# An antibody interface with a DUF4142 domain-containing protein

The target is a DUF4142 domain-containing protein from *Mucilaginibacter corticis*.

Target sequence: MTVLPAGLDAEHQAKSDSLSKLSGSAFDKAYVAAMVEGHQKTLALMQSEASGGKDADLKAFATKTAPVVQHHLEEIQKIQTNLK

Starting antibody Fv: VH: EVQLLESGPELVRLGASVKVSCKASGYSFDKYIMYWVKQSHGKSLEWIGYIFPDDGLTSYNQKFKGKATLTVDKSSSTAFMHLNSLTSEDSAVYYCARTDIGSKYAIGMAYWGQGTSVTVSS VL: DIVMTQAAPSVPVTPGESVSISCRSSKSVVDFFGITELYWFLQRPGQSPQLLIYRVSNRASGVPDRFSGSGSGTAFTLRISKVEAEDVGVYYCMQDYLMRATFGGGTKLDVK

A model of the two together, with the target as the first chain:
Amino acid sequence: MTVLPAGLDAEHQAKSDSLSKLSGSAFDKAYVAAMVEGHQKTLALMQSEASGGKDADLKAFATKTAPVVQHHLEEIQKIQTNLK
Amino acid sequence: EVQLLESGPELVRLGASVKVSCKASGYSFDKYIMYWVKQSHGKSLEWIGYIFPDDGLTSYNQKFKGKATLTVDKSSSTAFMHLNSLTSEDSAVYYCARTDIGSKYAIGMAYWGQGTSVTVSS
Amino acid sequence: DIVMTQAAPSVPVTPGESVSISCRSSKSVVDFFGITELYWFLQRPGQSPQLLIYRVSNRASGVPDRFSGSGSGTAFTLRISKVEAEDVGVYYCMQDYLMRATFGGGTKLDVK
Repeated sequence: MTVLPAGLDAEHQAKSDSLSKLSGSAFDKAYVAAMVEGHQKTLALMQSEASGGKDADLKAFATKTAPVVQHHLEEIQKIQTNLK
Repeated sequence: EVQLLESGPELVRLGASVKVSCKASGYSFDKYIMYWVKQSHGKSLEWIGYIFPDDGLTSYNQKFKGKATLTVDKSSSTAFMHLNSLTSEDSAVYYCARTDIGSKYAIGMAYWGQGTSVTVSS
Repeated sequence: DIVMTQAAPSVPVTPGESVSISCRSSKSVVDFFGITELYWFLQRPGQSPQLLIYRVSNRASGVPDRFSGSGSGTAFTLRISKVEAEDVGVYYCMQDYLMRATFGGGTKLDVK
């Protein structure tokens, strides 16, 4: 279900009409794009810690975790491609 | 393929020190964290610590701080564990174990050495 | 420290039967990313530990399909279907949450 802005006057009606023209597909595309971006940023942080970290436990955690985050990112990117 | 060959059995006196080696082959030694694990006779396994071979960064189980010191020699692809001030409680089999980080799933303690028996005589 | 408990110190089994080995953690071992660092090892007599299962349910390379892992949160199970004589040994669970590994006490599989 698409969340629509509230509004019953002419200006709010025009906004509502524009948003009502968006399909669930457009919402899905925006949501998946946000997930891709979030995973990309997380992966970059993990890789930076794994390569240059100064705290052994954090460095080790990032080293073990980065490949899993990368795998998740790849799966989400496949979903994104399929929404085109 | 991946092999971790540990040094042979040690019979040592109370209060002495021992250094156990773990020679790695079949992979790039610098890329993988090396763990050390203790197994006392008839008892479970205890993690001692780990070391990054590339920069020597270490982390220890609090129980083994002051008892164990982990080092590496990159030129010989060998990890070492030094135990000081030995007591009968230190009699155990000691394992080195390597992570598998270059795979699709980063895995801890995926490859193990054959174990080194240390016996502390009274 | 997270304490890992394997309540049964040994389990007798007849070849061809199925068995389950339980492991419980004193705290959640699920990290911020939803990754559960729960592992199973087999130590056959006279041998070093062998990785069987990583991250709850993933079989390590070369581990037969008759081994499977499950669980969530603080309660975990290793299931061995159609036990074979070669499955004899001690089974350990291990958690590695925040790189502070701890092992269960072990469960000996006593194959008759």

Every structure and every change in binding described here is predicted, not measured.

## The heavy-chain loops

The first variant is H:D30T + H:K104E (H: and L: mark the binder's heavy and light chains, target residues have no prefix, and each chain is numbered sequentially). H:Asp30 in CDR-H1 makes no lasting contact, while H:Lys104 in CDR-H3 rests against His71. Scored against the target, the variant shows essentially no change in predicted affinity. H:Thr30 also stays clear of the target and H:Glu104 only grazes His71, suggesting that this lysine contact contributes little. The starting design remains the reference, the best design so far.

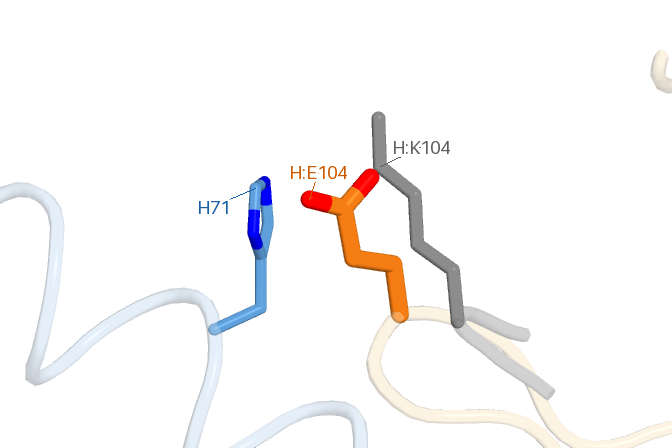
H:K104E beside His71, with the old side chain in gray laid onto the new pose, the new side chain in orange and the target in blue. The close-ups each come from a single predicted structure, whose polar contacts are dashed; the discussion ignores those that don't recur across predictions.

H:F52V + H:K104E pairs the same charge reversal with a change in CDR-H2, where H:Phe52 covers Ala56, Lys59 and Ala60. Bearing these substitutions, the binder is predicted to bind less strongly. It cannot be placed reliably on the target. Since H:Glu104 is tolerated in the previous variant, suspicion falls on the short, branched valine, which may not reach the helix.

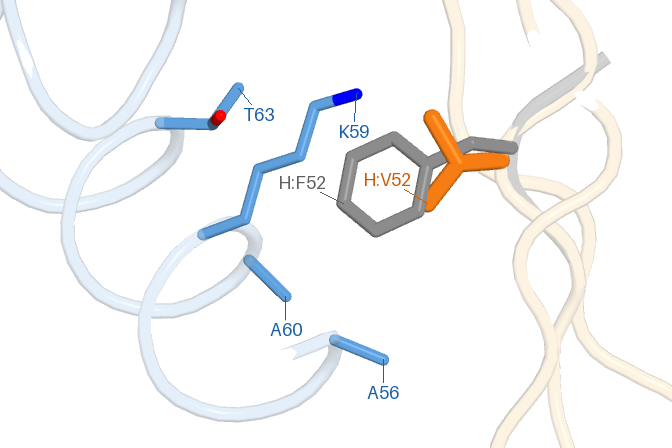
H:F52V laid onto the reference pose, with Ala56, Lys59, Ala60 and Thr63.

H:L57N changes a CDR-H2 leucine that lies against Lys54 and Ala56. Compared with the reference, its predicted binding is worse. No dependable bound structure emerges. Asparagine is similar in size to leucine but polar, so the likely cost is lost nonpolar packing.

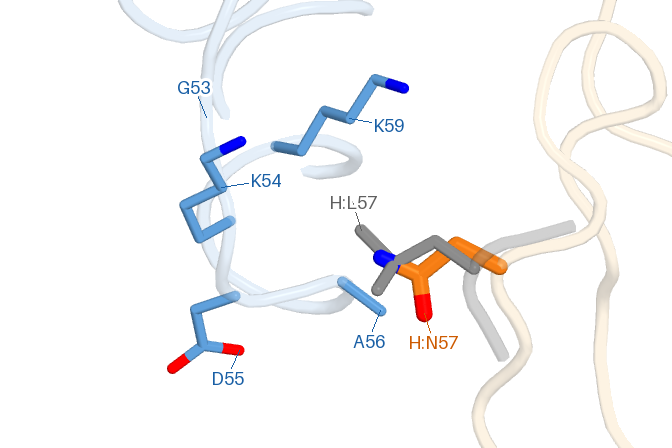
H:L57N with Lys54, Ala56 and neighboring target residues.

## CDR-L1 and the surface around Ala60

L:F33L alters CDR-L1, where L:Phe33 contacts Met46, Phe61, Thr65 and Val69. The computed result is about the same affinity, and the reference stays. Leucine keeps only the contact with Thr65, which suggests that an aromatic ring is dispensable here.

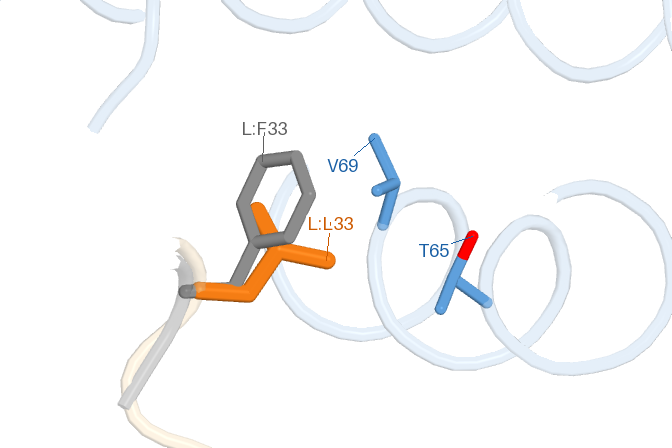
L:F33L with Thr65 and Val69, the old binder laid onto the new pose.

H:Y50N + H:L57W returns to CDR-H2. H:Tyr50 lies against Ala56 and Ala60 and hydrogen-bonds to Asp57 and to the backbone of Ala56 and Asp57, while H:Leu57 touches Lys54 and Ala56. With this pair, the binder is expected to bind far less strongly. Its position on the target is uncertain. Asparagine may be too short to replace the tyrosine's bonds, and tryptophan may be too bulky, but their effects cannot be separated.

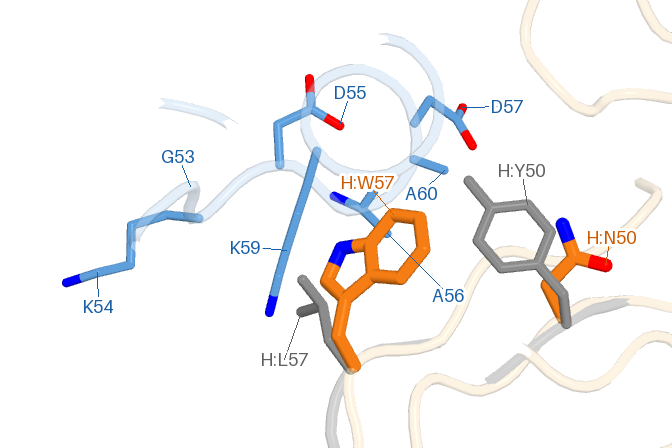
H:Y50N + H:L57W laid onto the reference pose, near Lys54, Ala56, Asp57 and Ala60.

H:F52L + L:M99A trims both H:Phe52, which covers Ala56, Lys59 and Ala60, and L:Met99 in CDR-L3, which meets Ala60 and Lys64. Its modelled binding is judged better, and it becomes the reference. H:Leu52 retains Lys59 and Ala60, and L:Ala99 retains Ala60. Elsewhere, H:Ile33 reaches Lys64 and H:Lys104 forms a salt bridge with Glu74, while L:Glu37 loses its bridge to Lys64. Smaller side chains may let the helix settle differently, with leucine keeping a reach that valine lacks. Neither substitution can be credited alone.

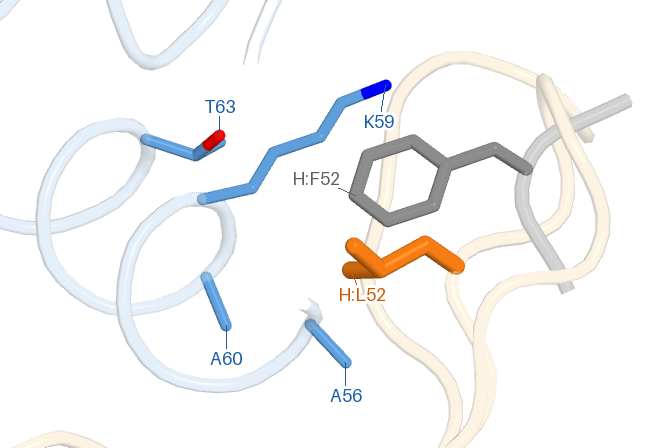
H:F52L with Ala56, Lys59, Ala60 and Thr63.

## The helix from Ala56 to Glu74 and the adjoining surface

H:Y105W enlarges a CDR-H3 tyrosine that just brushes Pro67. Scoring predicts a loss in affinity. Tryptophan makes the same marginal contact, so the contacts do not explain the loss.

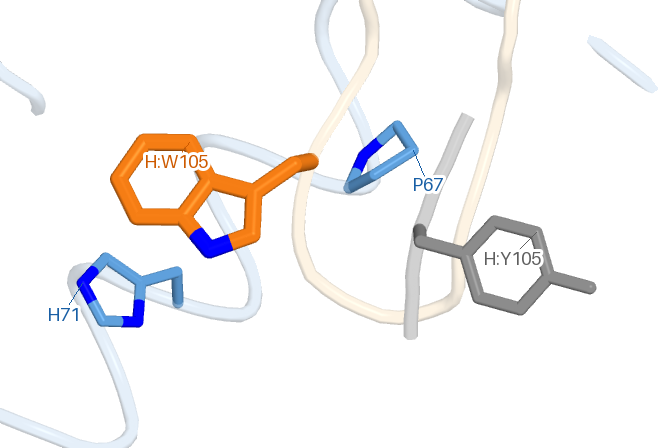
H:Y105W with Pro67 and His71.

L:F33M replaces the ring that, in the current reference, contacts Thr42, Met46, Phe61 and Thr65. Carrying methionine, the binder is predicted to bind more strongly, and this variant becomes the reference. L:Met33 touches Thr42 and Val69, and neighboring L:Phe32 now meets Phe61. A flexible, unbranched chain probably fits this largely nonpolar patch better than either a rigid ring or branched leucine.

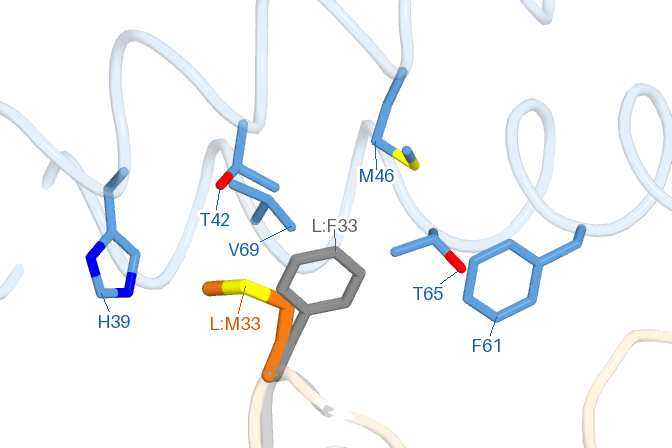
L:F33M with His39, Thr42, Met46, Phe61, Thr65 and Val69.

H:Y50L + H:S103N changes the tyrosine bonded to Ala56 and Asp57, along with a CDR-H3 serine that skims Pro67 and Gln70. Against the reference, predicted binding is worse. H:Leu50 keeps only Ala60, and H:Asn103 remains peripheral. Contacts also shift elsewhere: H:Leu52 leaves Ala60, for example, and L:Ile35 reaches Leu8. Loss of the tyrosine's hydrogen bonds is the likeliest cause, though the pair does not isolate it.

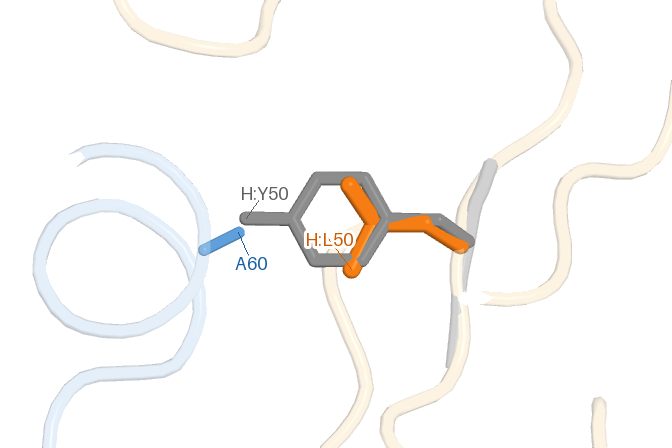
H:Y50L with Ala60, the old binder laid onto the new pose.

H:L57E + H:K104W replaces the leucine on Lys54 and Ala56 and the lysine that touches His71 and pairs with Glu74. The calculation gives a large loss in affinity. It yields no trustworthy bound arrangement. A charged side chain may suit H:57 poorly, as polar asparagine seems to, but the bulky tryptophan could also contribute.

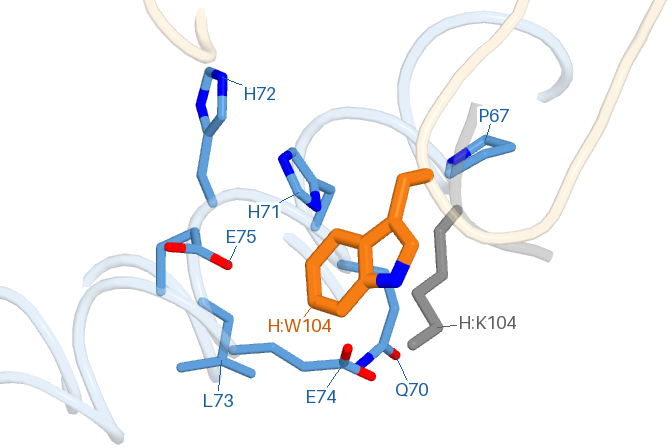
H:K104W laid onto the reference pose, near Pro67, Gln70, His71 and Glu74.

H:Y50R + H:D54L changes the tyrosine at Ala56, Asp57 and Ala60, and a CDR-H2 aspartate salt-bridged to Lys59. With both substitutions, the binder is predicted to bind much less strongly. The complex is too uncertain to assign contacts. Leucine cannot form a salt bridge, and arginine probably cannot reproduce the tyrosine's geometry, even with acidic Asp57 nearby.

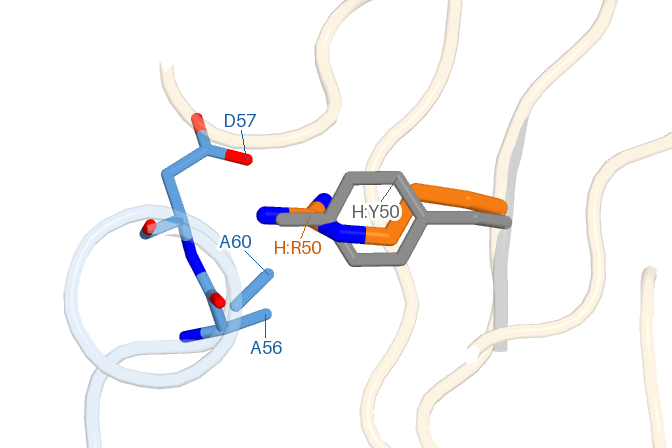
H:Y50R laid onto the reference pose, with Ala56, Asp57 and Ala60.

## The light-chain loops and CDR-H3

L:I35Y changes a CDR-L1 isoleucine that sits against Val68. Its computed binding is judged far worse. Tyrosine keeps Val68 and adds packing and a hydrogen bond with His72, while H:Ile101 gains Pro67 and H:Lys104 loses Glu74. The larger ring may disturb the wider fit: a new hydrogen bond does not guarantee a better interface.

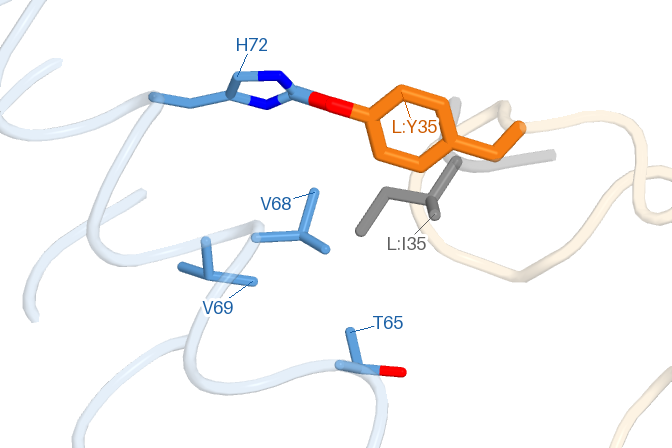
L:I35Y with Thr65, Val68, Val69 and His72.

L:M33F + L:Y97L restores phenylalanine where methionine touches Thr42 and Val69, and replaces a CDR-L3 tyrosine with no persistent target contact. The variant shows a large drop in predicted affinity. No binding mode is well defined. Undoing the favorable methionine plausibly accounts for part of the drop, and L:Leu97 may change how its loop is supported.

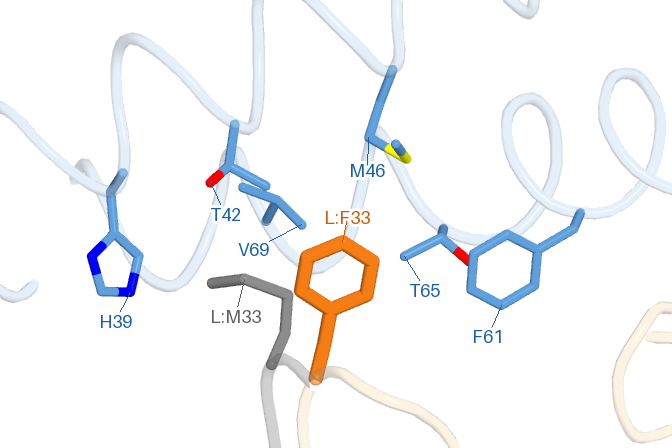
L:M33F with His39, Thr42, Met46, Phe61, Thr65 and Val69.

H:K104D + L:Y97H reverses the charge of the lysine at His71 and Glu74 and changes the same noncontacting tyrosine. Bearing this pair, the binder is expected to bind more strongly, and it becomes the reference. H:Asp104 still touches His71 but sits near the like charge of Glu74, and L:His97 makes no stable contact. Elsewhere, H:Tyr35 gains a hydrogen bond to Lys64, H:Ala106 meets Pro67 and L:Arg55 meets Val68. These indirect gains may outweigh the lost salt bridge, although which substitution produces them is unknown.

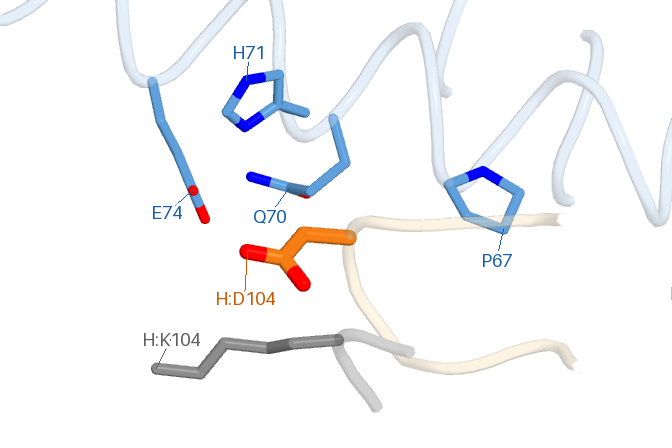
H:K104D with Pro67, Gln70, His71 and Glu74.

H:D30T + L:I35Y changes the noncontacting CDR-H1 aspartate and the isoleucine that now touches Val68 and His72. Relative to the reference, modelled binding is far worse. H:Thr30 stays out of contact and L:Tyr35 retains only Val68. L:Phe32 gains Met46, but H:Tyr35 loses its bond to Lys64. The new tyrosine is the likely cause, since it is also strongly unfavorable on its own.

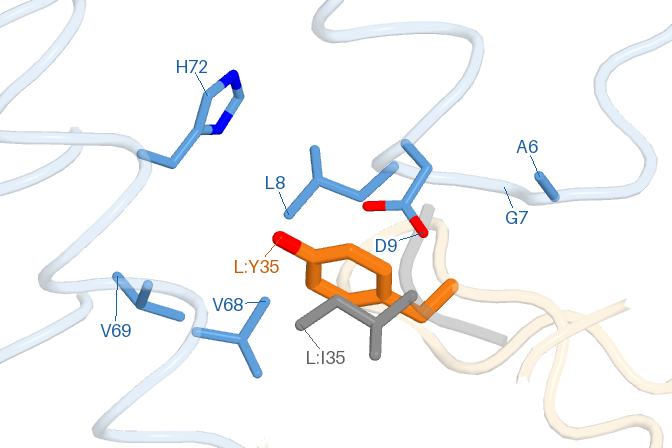
L:I35Y with Leu8, Val68, Val69, His72 and nearby target residues.

## The whole interface

The best design carries H:F52L + H:K104D + L:F33M + L:Y97H + L:M99A. Its predicted binding is far better than that of the starting design, and its interface is modelled with moderate confidence.

Final sequence: VH: EVQLLESGPELVRLGASVKVSCKASGYSFDKYIMYWVKQSHGKSLEWIGYILPDDGLTSYNQKFKGKATLTVDKSSSTAFMHLNSLTSEDSAVYYCARTDIGSDYAIGMAYWGQGTSVTVSS VL: DIVMTQAAPSVPVTPGESVSISCRSSKSVVDFMGITELYWFLQRPGQSPQLLIYRVSNRASGVPDRFSGSGSGTAFTLRISKVEAEDVGVYYCMQDHLARATFGGGTKLDVK

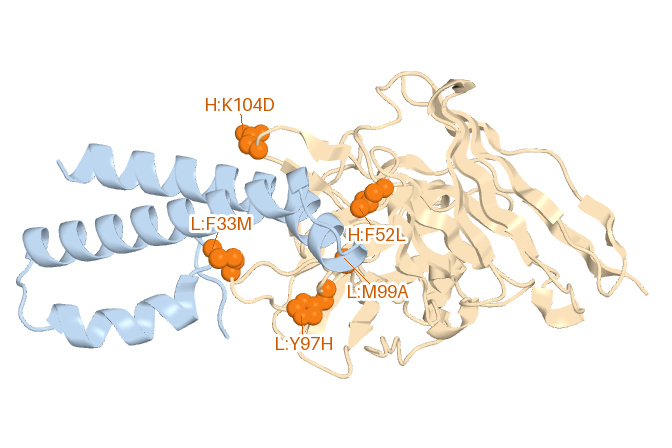
The final complex, with the target in pale blue, the binder in pale orange and the side chains that differ from the start as orange spheres.

The predictions favor a binder that holds the region from Lys54 to Ala60 with CDR-H2. That means a hydrogen-bonding tyrosine at H:50, nonpolar leucines at H:52 and H:57, and aspartates at H:54 and H:55 facing Lys59. In the best design, L:Arg100 also pairs with Asp57, while L:Asp96 and H:Tyr35 engage Lys64.

On the light chain, they favor flexible methionine at L:33, against Leu8, His39, Thr42 and Val69, and compact isoleucine at L:35, against Val68 and His72. H:Leu52 with L:Ala99, and H:Asp104 with L:His97, are supported only as pairs, and a salt bridge to Glu74 appears unnecessary.

The clearest things to avoid are tyrosine at L:35, asparagine at H:57 and tryptophan at H:105, each of which lowers predicted binding by itself. Paired substitutions also argue, less directly, against replacing H:Tyr50, shortening H:52 to valine, or putting a charged or bulky residue at H:57.